Nanobody substitutions at the strand face of NapD

A histidine on a strand of the chaperone NapD from Hyphomicrobiales marks this site, among valines, a glycine, a tyrosine and several charged residues.

Target sequence: MMNVCGVLVHARPDRVNSVEAMLAEIPGVETHGQSDNARLVVTIEDTETMSAMDAMSAVNRTDGVVATALVYHEMEPDLDAQTSATEEKPC

Starting nanobody: QVQLVESGGGLVQPGGSLRLSCAASRSISGFFLVGWYRQAPGKERESVASHVRDEGPFYADSVKGRFTISRDNAKNTVYLQMNSLKPEDTAVYYCTTLGFGELGKSWGQGTQVTVSS

Predicted complex (target, then binder):
Amino acid sequence: MMNVCGVLVHARPDRVNSVEAMLAEIPGVETHGQSDNARLVVTIEDTETMSAMDAMSAVNRTDGVVATALVYHEMEPDLDAQTSATEEKPC
Amino acid sequence: QVQLVESGGGLVQPGGSLRLSCAASRSISGFFLVGWYRQAPGKERESVASHVRDEGPFYADSVKGRFTISRDNAKNTVYLQMNSLKPEDTAVYYCTTLGFGELGKSWGQGTQVTVSS
């Protein structure tokens, strides 16, 4: 199962740079810059060591993160497992 | 599949300016993210500036106030205006897009920017 999520992260204003650095260390998480309002945007995807869902949980628990919002989700079905009409949760 | 072609790179003195262009083969207005990355020799690729749908521009801390991302939807082109350039901005700059039903990012071939006296 391949998931790609776009997530808007609201950080404490005094912690934006440290939050960005910590998020970049989470498997599957890539940072895409900061806004003037202490916001970051990241993408999160599944990796061999961590699912996108687990990575999202790690983002939420990162010291200095105030809130997150899922603003984009794209999913590629697993070629060997997923052709059924099974409902999939977003990241 | 989106094709991306970067241009506008070159050699410039510190303090100078360049404008990079990224021509896309299809409409860019629907993508979740269109943006610029750069990679300097021996370093990992890093995000420089991104235009995020409905959220506006995001910038790396190192380029805030100096670089401006913009786009012209009629020309399917994304721009990066780079002012007050520094030697540490020397890198190959890549345009990228994500979203609108495509998995993963699409990348161009890159354009070289060299800032040297």

Nothing here is measured: structures and outcomes alike are computed predictions. Numbering is sequential along each chain.

That histidine, target H32, meets binder L33, Y37, S47 and S50. Every substitution is in the binder, and each variant is compared with the baseline, the best design so far.

1. L33 in CDR1 touches target H32, and V52 in CDR2 touches target V41. Would L33->I + V52->N make a stronger or weaker candidate? Result: Much weaker, the prediction suggests. No reliable pose emerges. Polar asparagine may suit a valine neighbour poorly, but either substitution could be responsible.

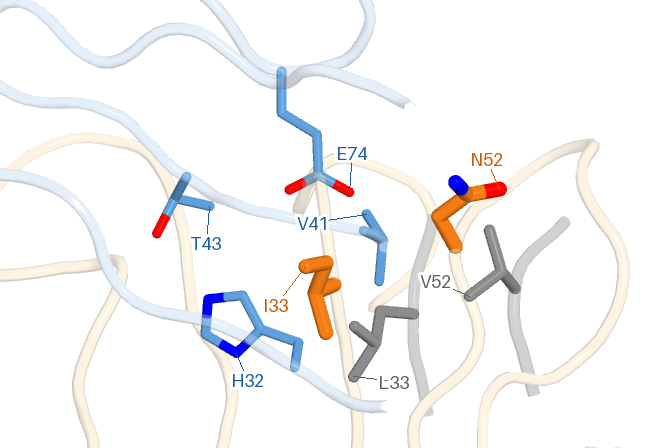
L33->I + V52->N near target H32, V41, T43 and E74, with old side chains gray, new ones orange and target residues blue. In every panel, a dashed line is a polar contact in that particular model; the text follows the consensus of the predictions, so the two can differ.

2. F32 in CDR1 covers target G6, V71 and Y72, while K105 in CDR3 forms a salt bridge with target E30. Would F32->Y + K105->R improve our hit? Result: No, a large predicted setback. Both substitutions are conservative, yet the binder's placement becomes uncertain, leaving no contacts to explain why.

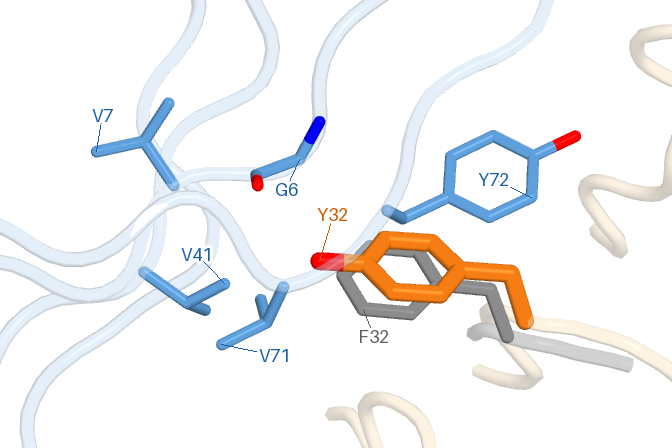
F32->Y, laid onto the baseline pose, near target G6, V71 and Y72.

3. L33 touches target H32, while F58 in CDR2 nestles among target L8, G33, Q34, S35, R39, L40 and V41. How does L33->I + F58->G affect binding strength? Result: Predicted strength falls sharply. There is no dependable pose. Removing the ring probably empties a broad contact, though its effect is not isolated.

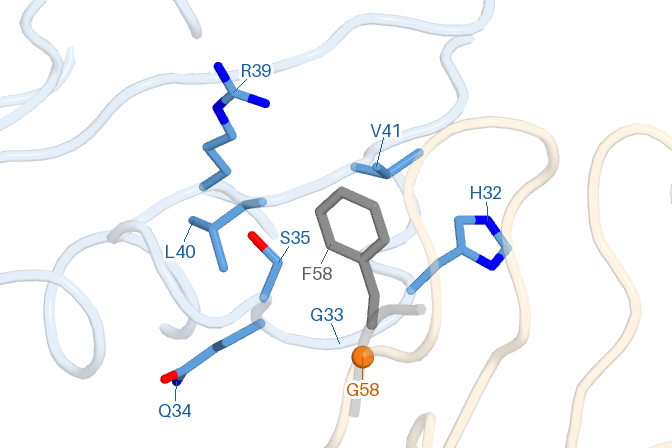
F58->G near target G33, Q34, R39 and V41.

4. Would K105->R alone, at the salt bridge to target E30, give a stronger or weaker candidate? Result: Much weaker, as modelled. The binder finds no convincing position. Arginine keeps the positive charge, so charge alone cannot explain the loss.

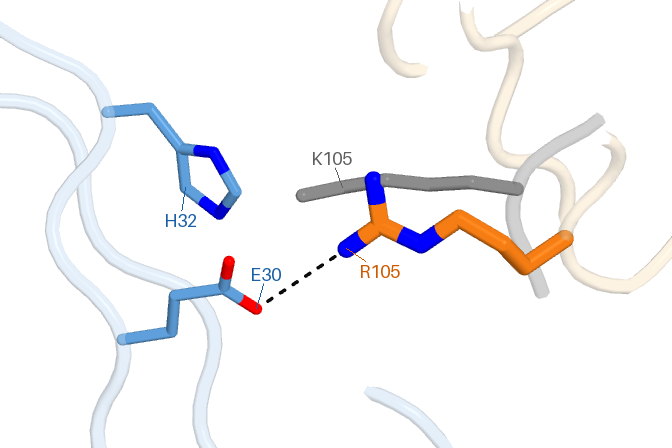
K105->R beside target E30 and H32.

5. F32 covers target G6, V71 and Y72, and F100 in CDR3 grazes that tyrosine. Would swapping the baseline for F32->M + F100->G help? Result: No, a large computed setback. M32 retains only target Y72, and G100 makes no lasting contact. Binder R53 gains a hydrogen bond to the target V71 backbone, but binder S50 and D61 lose theirs, and K64 loses its packing against target Q34. Removing the rings plausibly leaves this face poorly covered.

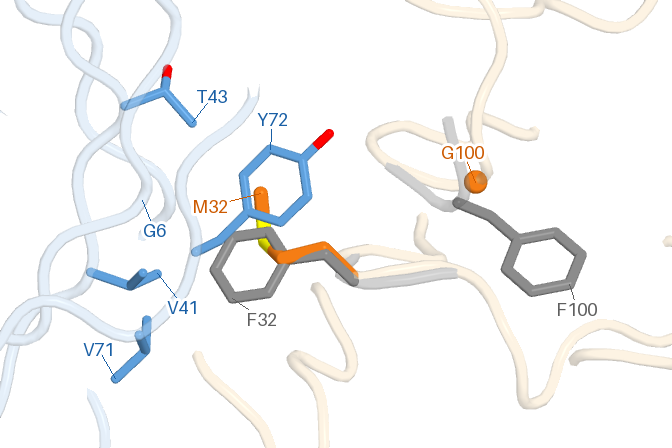
F32->M + F100->G near target G6, V71 and Y72.

6. S50 in CDR2 hydrogen-bonds to the target H32 backbone. In CDR3, L98 rests on target V4 and T43, G101 brushes target E74, and the E102 backbone bonds to that glutamate. What is the impact of S50->R + L98->I + G101->Y + E102->L? Result: Expected binding strength drops steeply. The pose is unresolved. Added bulk at 50 or 101 might crowd the interface.

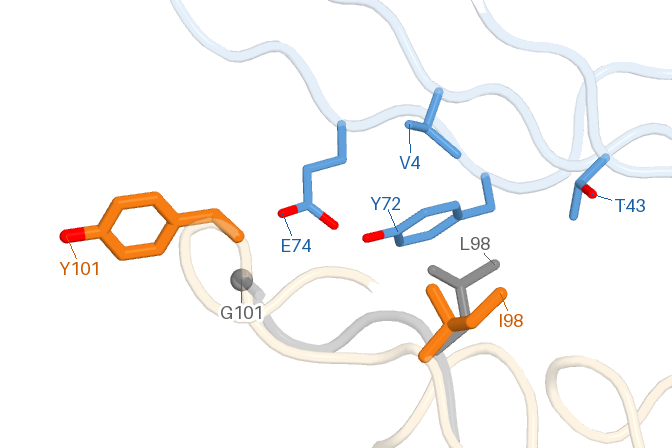
G101->Y + L98->I, laid onto the baseline pose, near target V4, T43, Y72 and E74.

7. In CDR3, G99 skims target Y72 and E74, and L103 leans on target E74 and E76. Is G99->F + L103->F a stronger or weaker candidate? Result: Weaker, by prediction. F99 only grazes target E74, and F103 has no stable partner. The rings apparently fail to replace the leucine's packing.

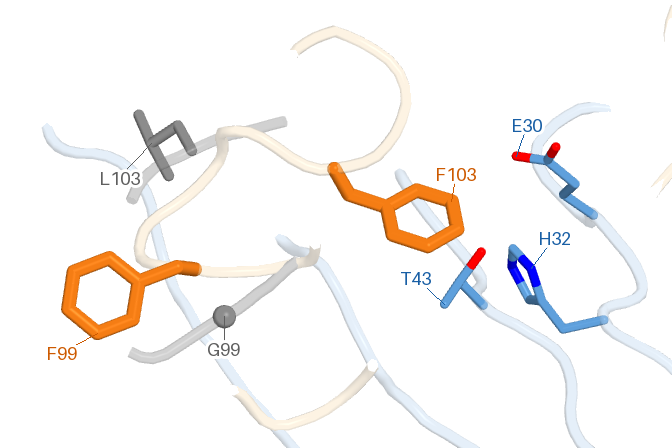
L103->F + G99->F near target E30, H32 and T43, with the old binder laid onto the new pose.

8. F58 sits against target L8 and the strands carrying Q34 and V41. Would F58->P improve our hit? Result: No, a major predicted setback. No trustworthy pose remains. Proline lacks the aromatic ring's reach and constrains the backbone, and either could matter.

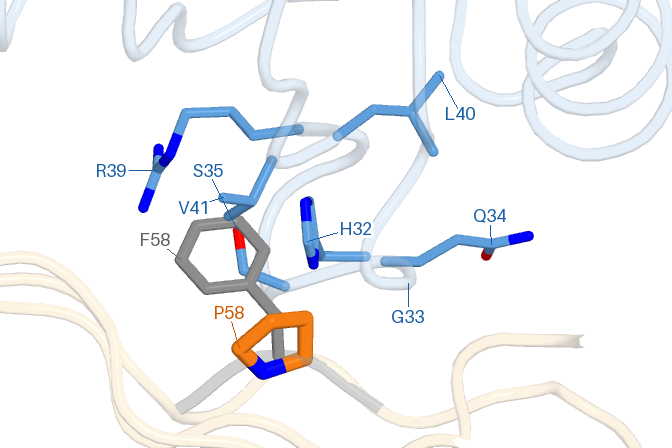
F58->P near target G33, Q34, R39 and V41.

9. F32 spans target G6, V71 and Y72. What does F32->V do to binding strength? Result: Computed strength decreases greatly. The complex is uncertain. Glycine has no side chain, so target G6 probably leaves a hollow that valine is too short to fill.

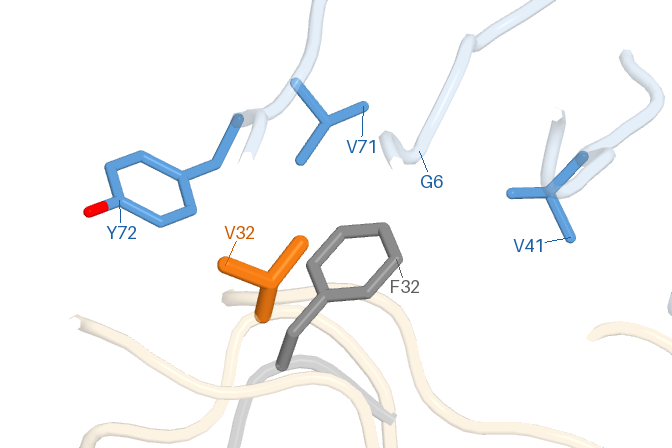
F32->V near target G6, V41, V71 and Y72.

10. L33 lies against target H32. Would L33->Y make a stronger or weaker candidate? Result: Far weaker, the prediction says. The binder cannot be placed reliably. A rigid ring may be too bulky beside the histidine.

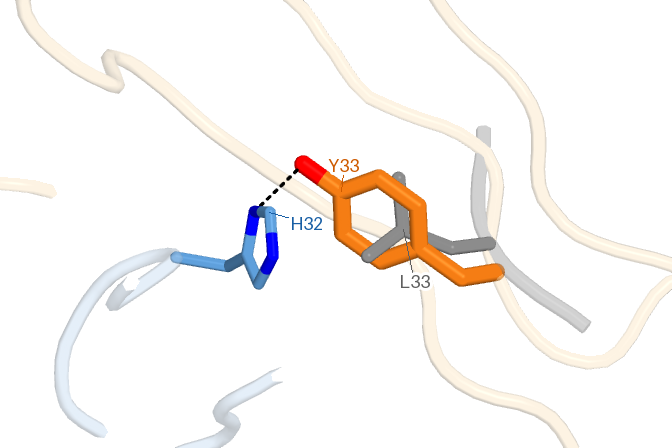
L33->Y beside target H32.

11. F58 fills the patch around target L8, Q34 and V41, while G99 brushes target Y72 and E74. Would F58->Y + G99->E improve on the baseline? Result: No, a large modelled setback. No clear pose appears. The hydroxyl may not fit, or the new glutamate may repel target E74.

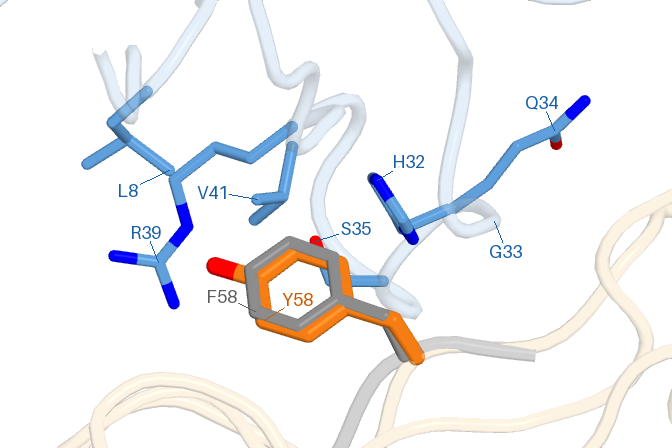
F58->Y near target L8, Q34, R39 and V41.

12. In CDR2, V52 touches target V41, R53 grazes target V71 and Y72, and Y59 pairs backbones with target Q34; F100 skims target Y72. How does V52->F + R53->V + Y59->R + F100->I affect binding? Result: Predicted strength falls sharply. F52 spreads across target G6, V7, L8, V41 and V71, V53 meets target V71, R59 adds a salt bridge to target D36, and I100 reaches target H73. However, the pose shifts: binder F32 leaves target V71 and Y72 for V4, and binder D61 loses target N17. Perhaps F52 displaces F32, costing more than the new contacts repay.

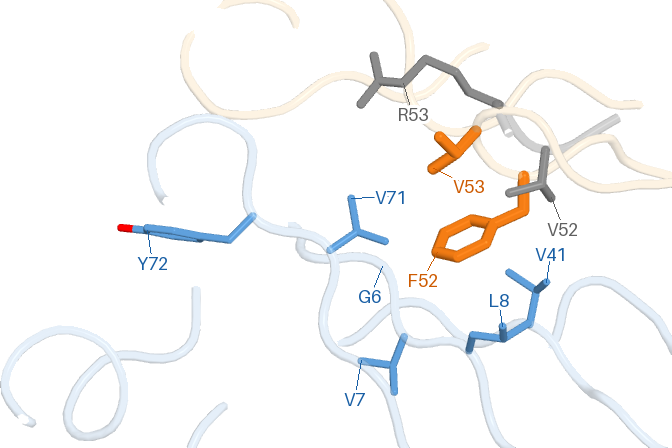
V52->F + R53->V near target G6, L8, V41 and V71.

13. P57 in CDR2 lightly touches target Q34 and S35, and L98 rests on target V4 and T43. Is P57->A + L98->F a stronger or weaker candidate? Result: Stronger, as predicted, and it becomes the baseline. A57 remains peripheral, F98 keeps the leucine's partners and adds target Y72, and binder F32 gains target V41. Fuller hydrophobic packing is the likely reason, although neither substitution is tested alone.

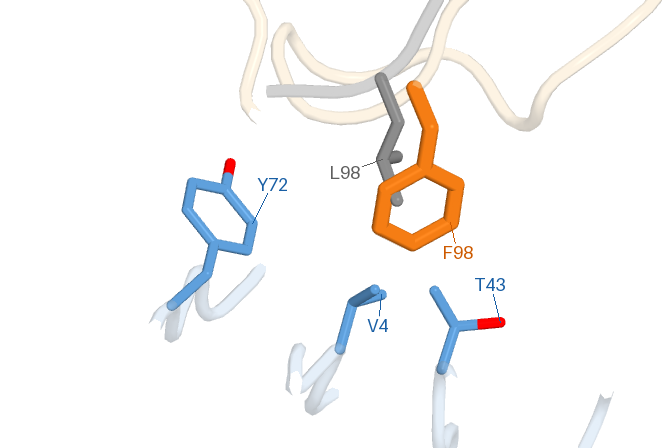
L98->F near target V4, T43 and Y72.

14. F32 now covers target G6, V41, V71 and Y72, L33 touches target H32, F58 occupies its patch by target Q34, and the G101 backbone bonds to target E74. Would F32->I + L33->R + F58->N + G101->E improve our hit? Result: No, a severe computed setback. The placement is unreliable. Lost aromatic surface and poorly accommodated charges are both plausible causes.

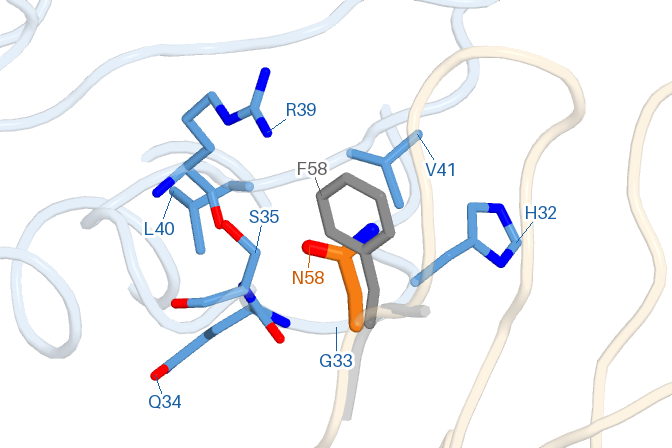
F58->N, laid onto the baseline pose, near target G33, Q34, R39 and V41.

15. F32 covers the same patch, and the G99 backbone bonds to target Y72; in this baseline, CDR3's G104 and K105 have no lasting partners. What is the impact of F32->W + G99->S + G104->P + K105->R? Result: Predicted binding strength increases, and all four substitutions carry forward. W32 adds target T43, S99 keeps the backbone bond, P104 meets target M2, and R105 forms a salt bridge with target E30. Binder F98 and F100 gain packing against target H32 and Y72, respectively. Tryptophan may fill the hollow better, and replacing glycines may steady the loop, but no single substitution earns the credit. Since K105->R fares badly alone in variant 4, its effect seems to depend on its surroundings.

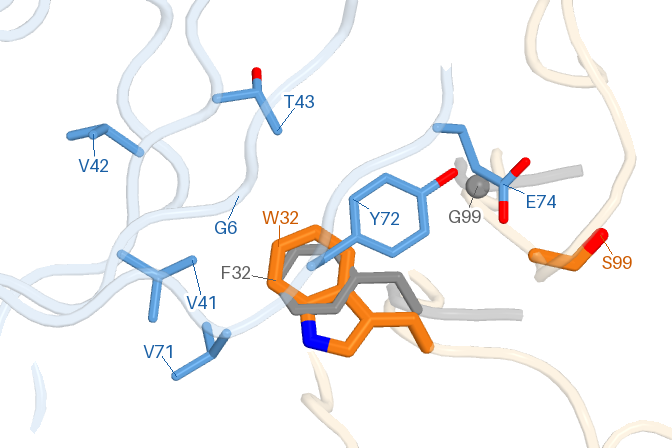
F32->W + G99->S near target G6, V41, T43, Y72 and E74.

16. Y59 shares a backbone hydrogen bond with target Q34. Would Y59->S make a stronger or weaker candidate? Result: Neither; it is predicted to be about equivalent, and the baseline stays. S59 preserves the bond, which presumably needs no particular side chain.

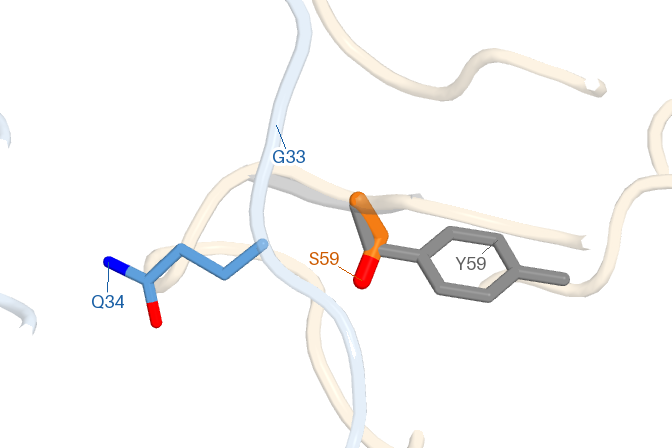
Y59->S beside target G33 and Q34.

17. F100 now rests against target Y72. Would swapping the baseline for F100->H improve our hit? Result: Yes, a predicted improvement, and it is kept. H100 lies against target E74 and hydrogen-bonds to it. Binder L33, S47 and D61 gain contacts with target V41, H32 and N17, respectively, while binder Y37 loses its bond to target E30. A ring that donates hydrogen bonds probably suits this acidic edge better.

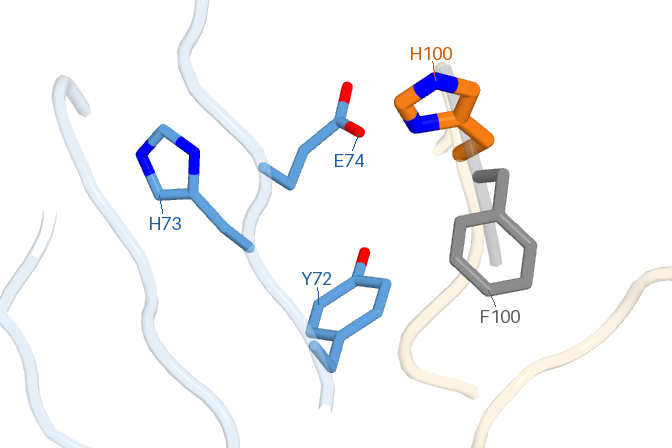
F100->H near target Y72, H73 and E74.

The best design overall carries F32->W + P57->A + L98->F + G99->S + F100->H + G104->P + K105->R. It is predicted to bind far better than the start, with a confidently modelled interface.

Final sequence: QVQLVESGGGLVQPGGSLRLSCAASRSISGFWLVGWYRQAPGKERESVASHVRDEGAFYADSVKGRFTISRDNAKNTVYLQMNSLKPEDTAVYYCTTFSHGELPRSWGQGTQVTVSS

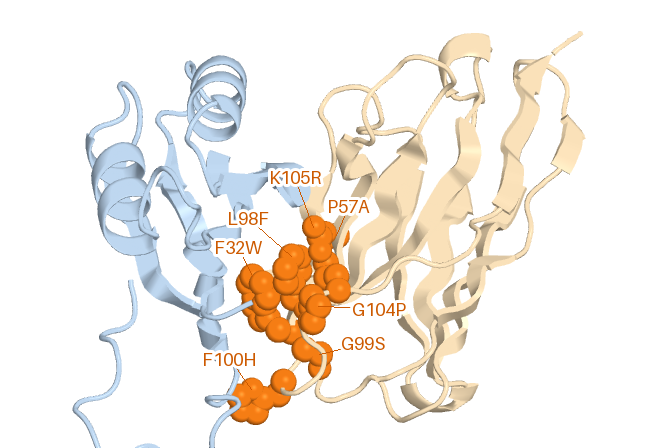
The final complex, with the target pale blue, the binder pale orange and side chains that differ from the start as orange spheres.

So what does NapD want? The predictions favor aromatic binder side chains across its strands: W32 over target G6 and its neighbours, F58 among target L8, Q34 and V41, and F98 against target V4, T43 and Y72. Beside target H32, they favor keeping binder L33.

Around this core, the favored design offers polar partners: H100 for target E74, E55 for target R39 and, in the remodelled loop, R105 for target E30. Binder position 59 works through its backbone and tolerates serine.

The predictions discourage valine at binder position 32, tyrosine at 33 and proline at 58. Less certainly, because these come in combinations, they disfavor other replacements of F58, other small residues at 32, and phenylalanine at 52, 99 or 103.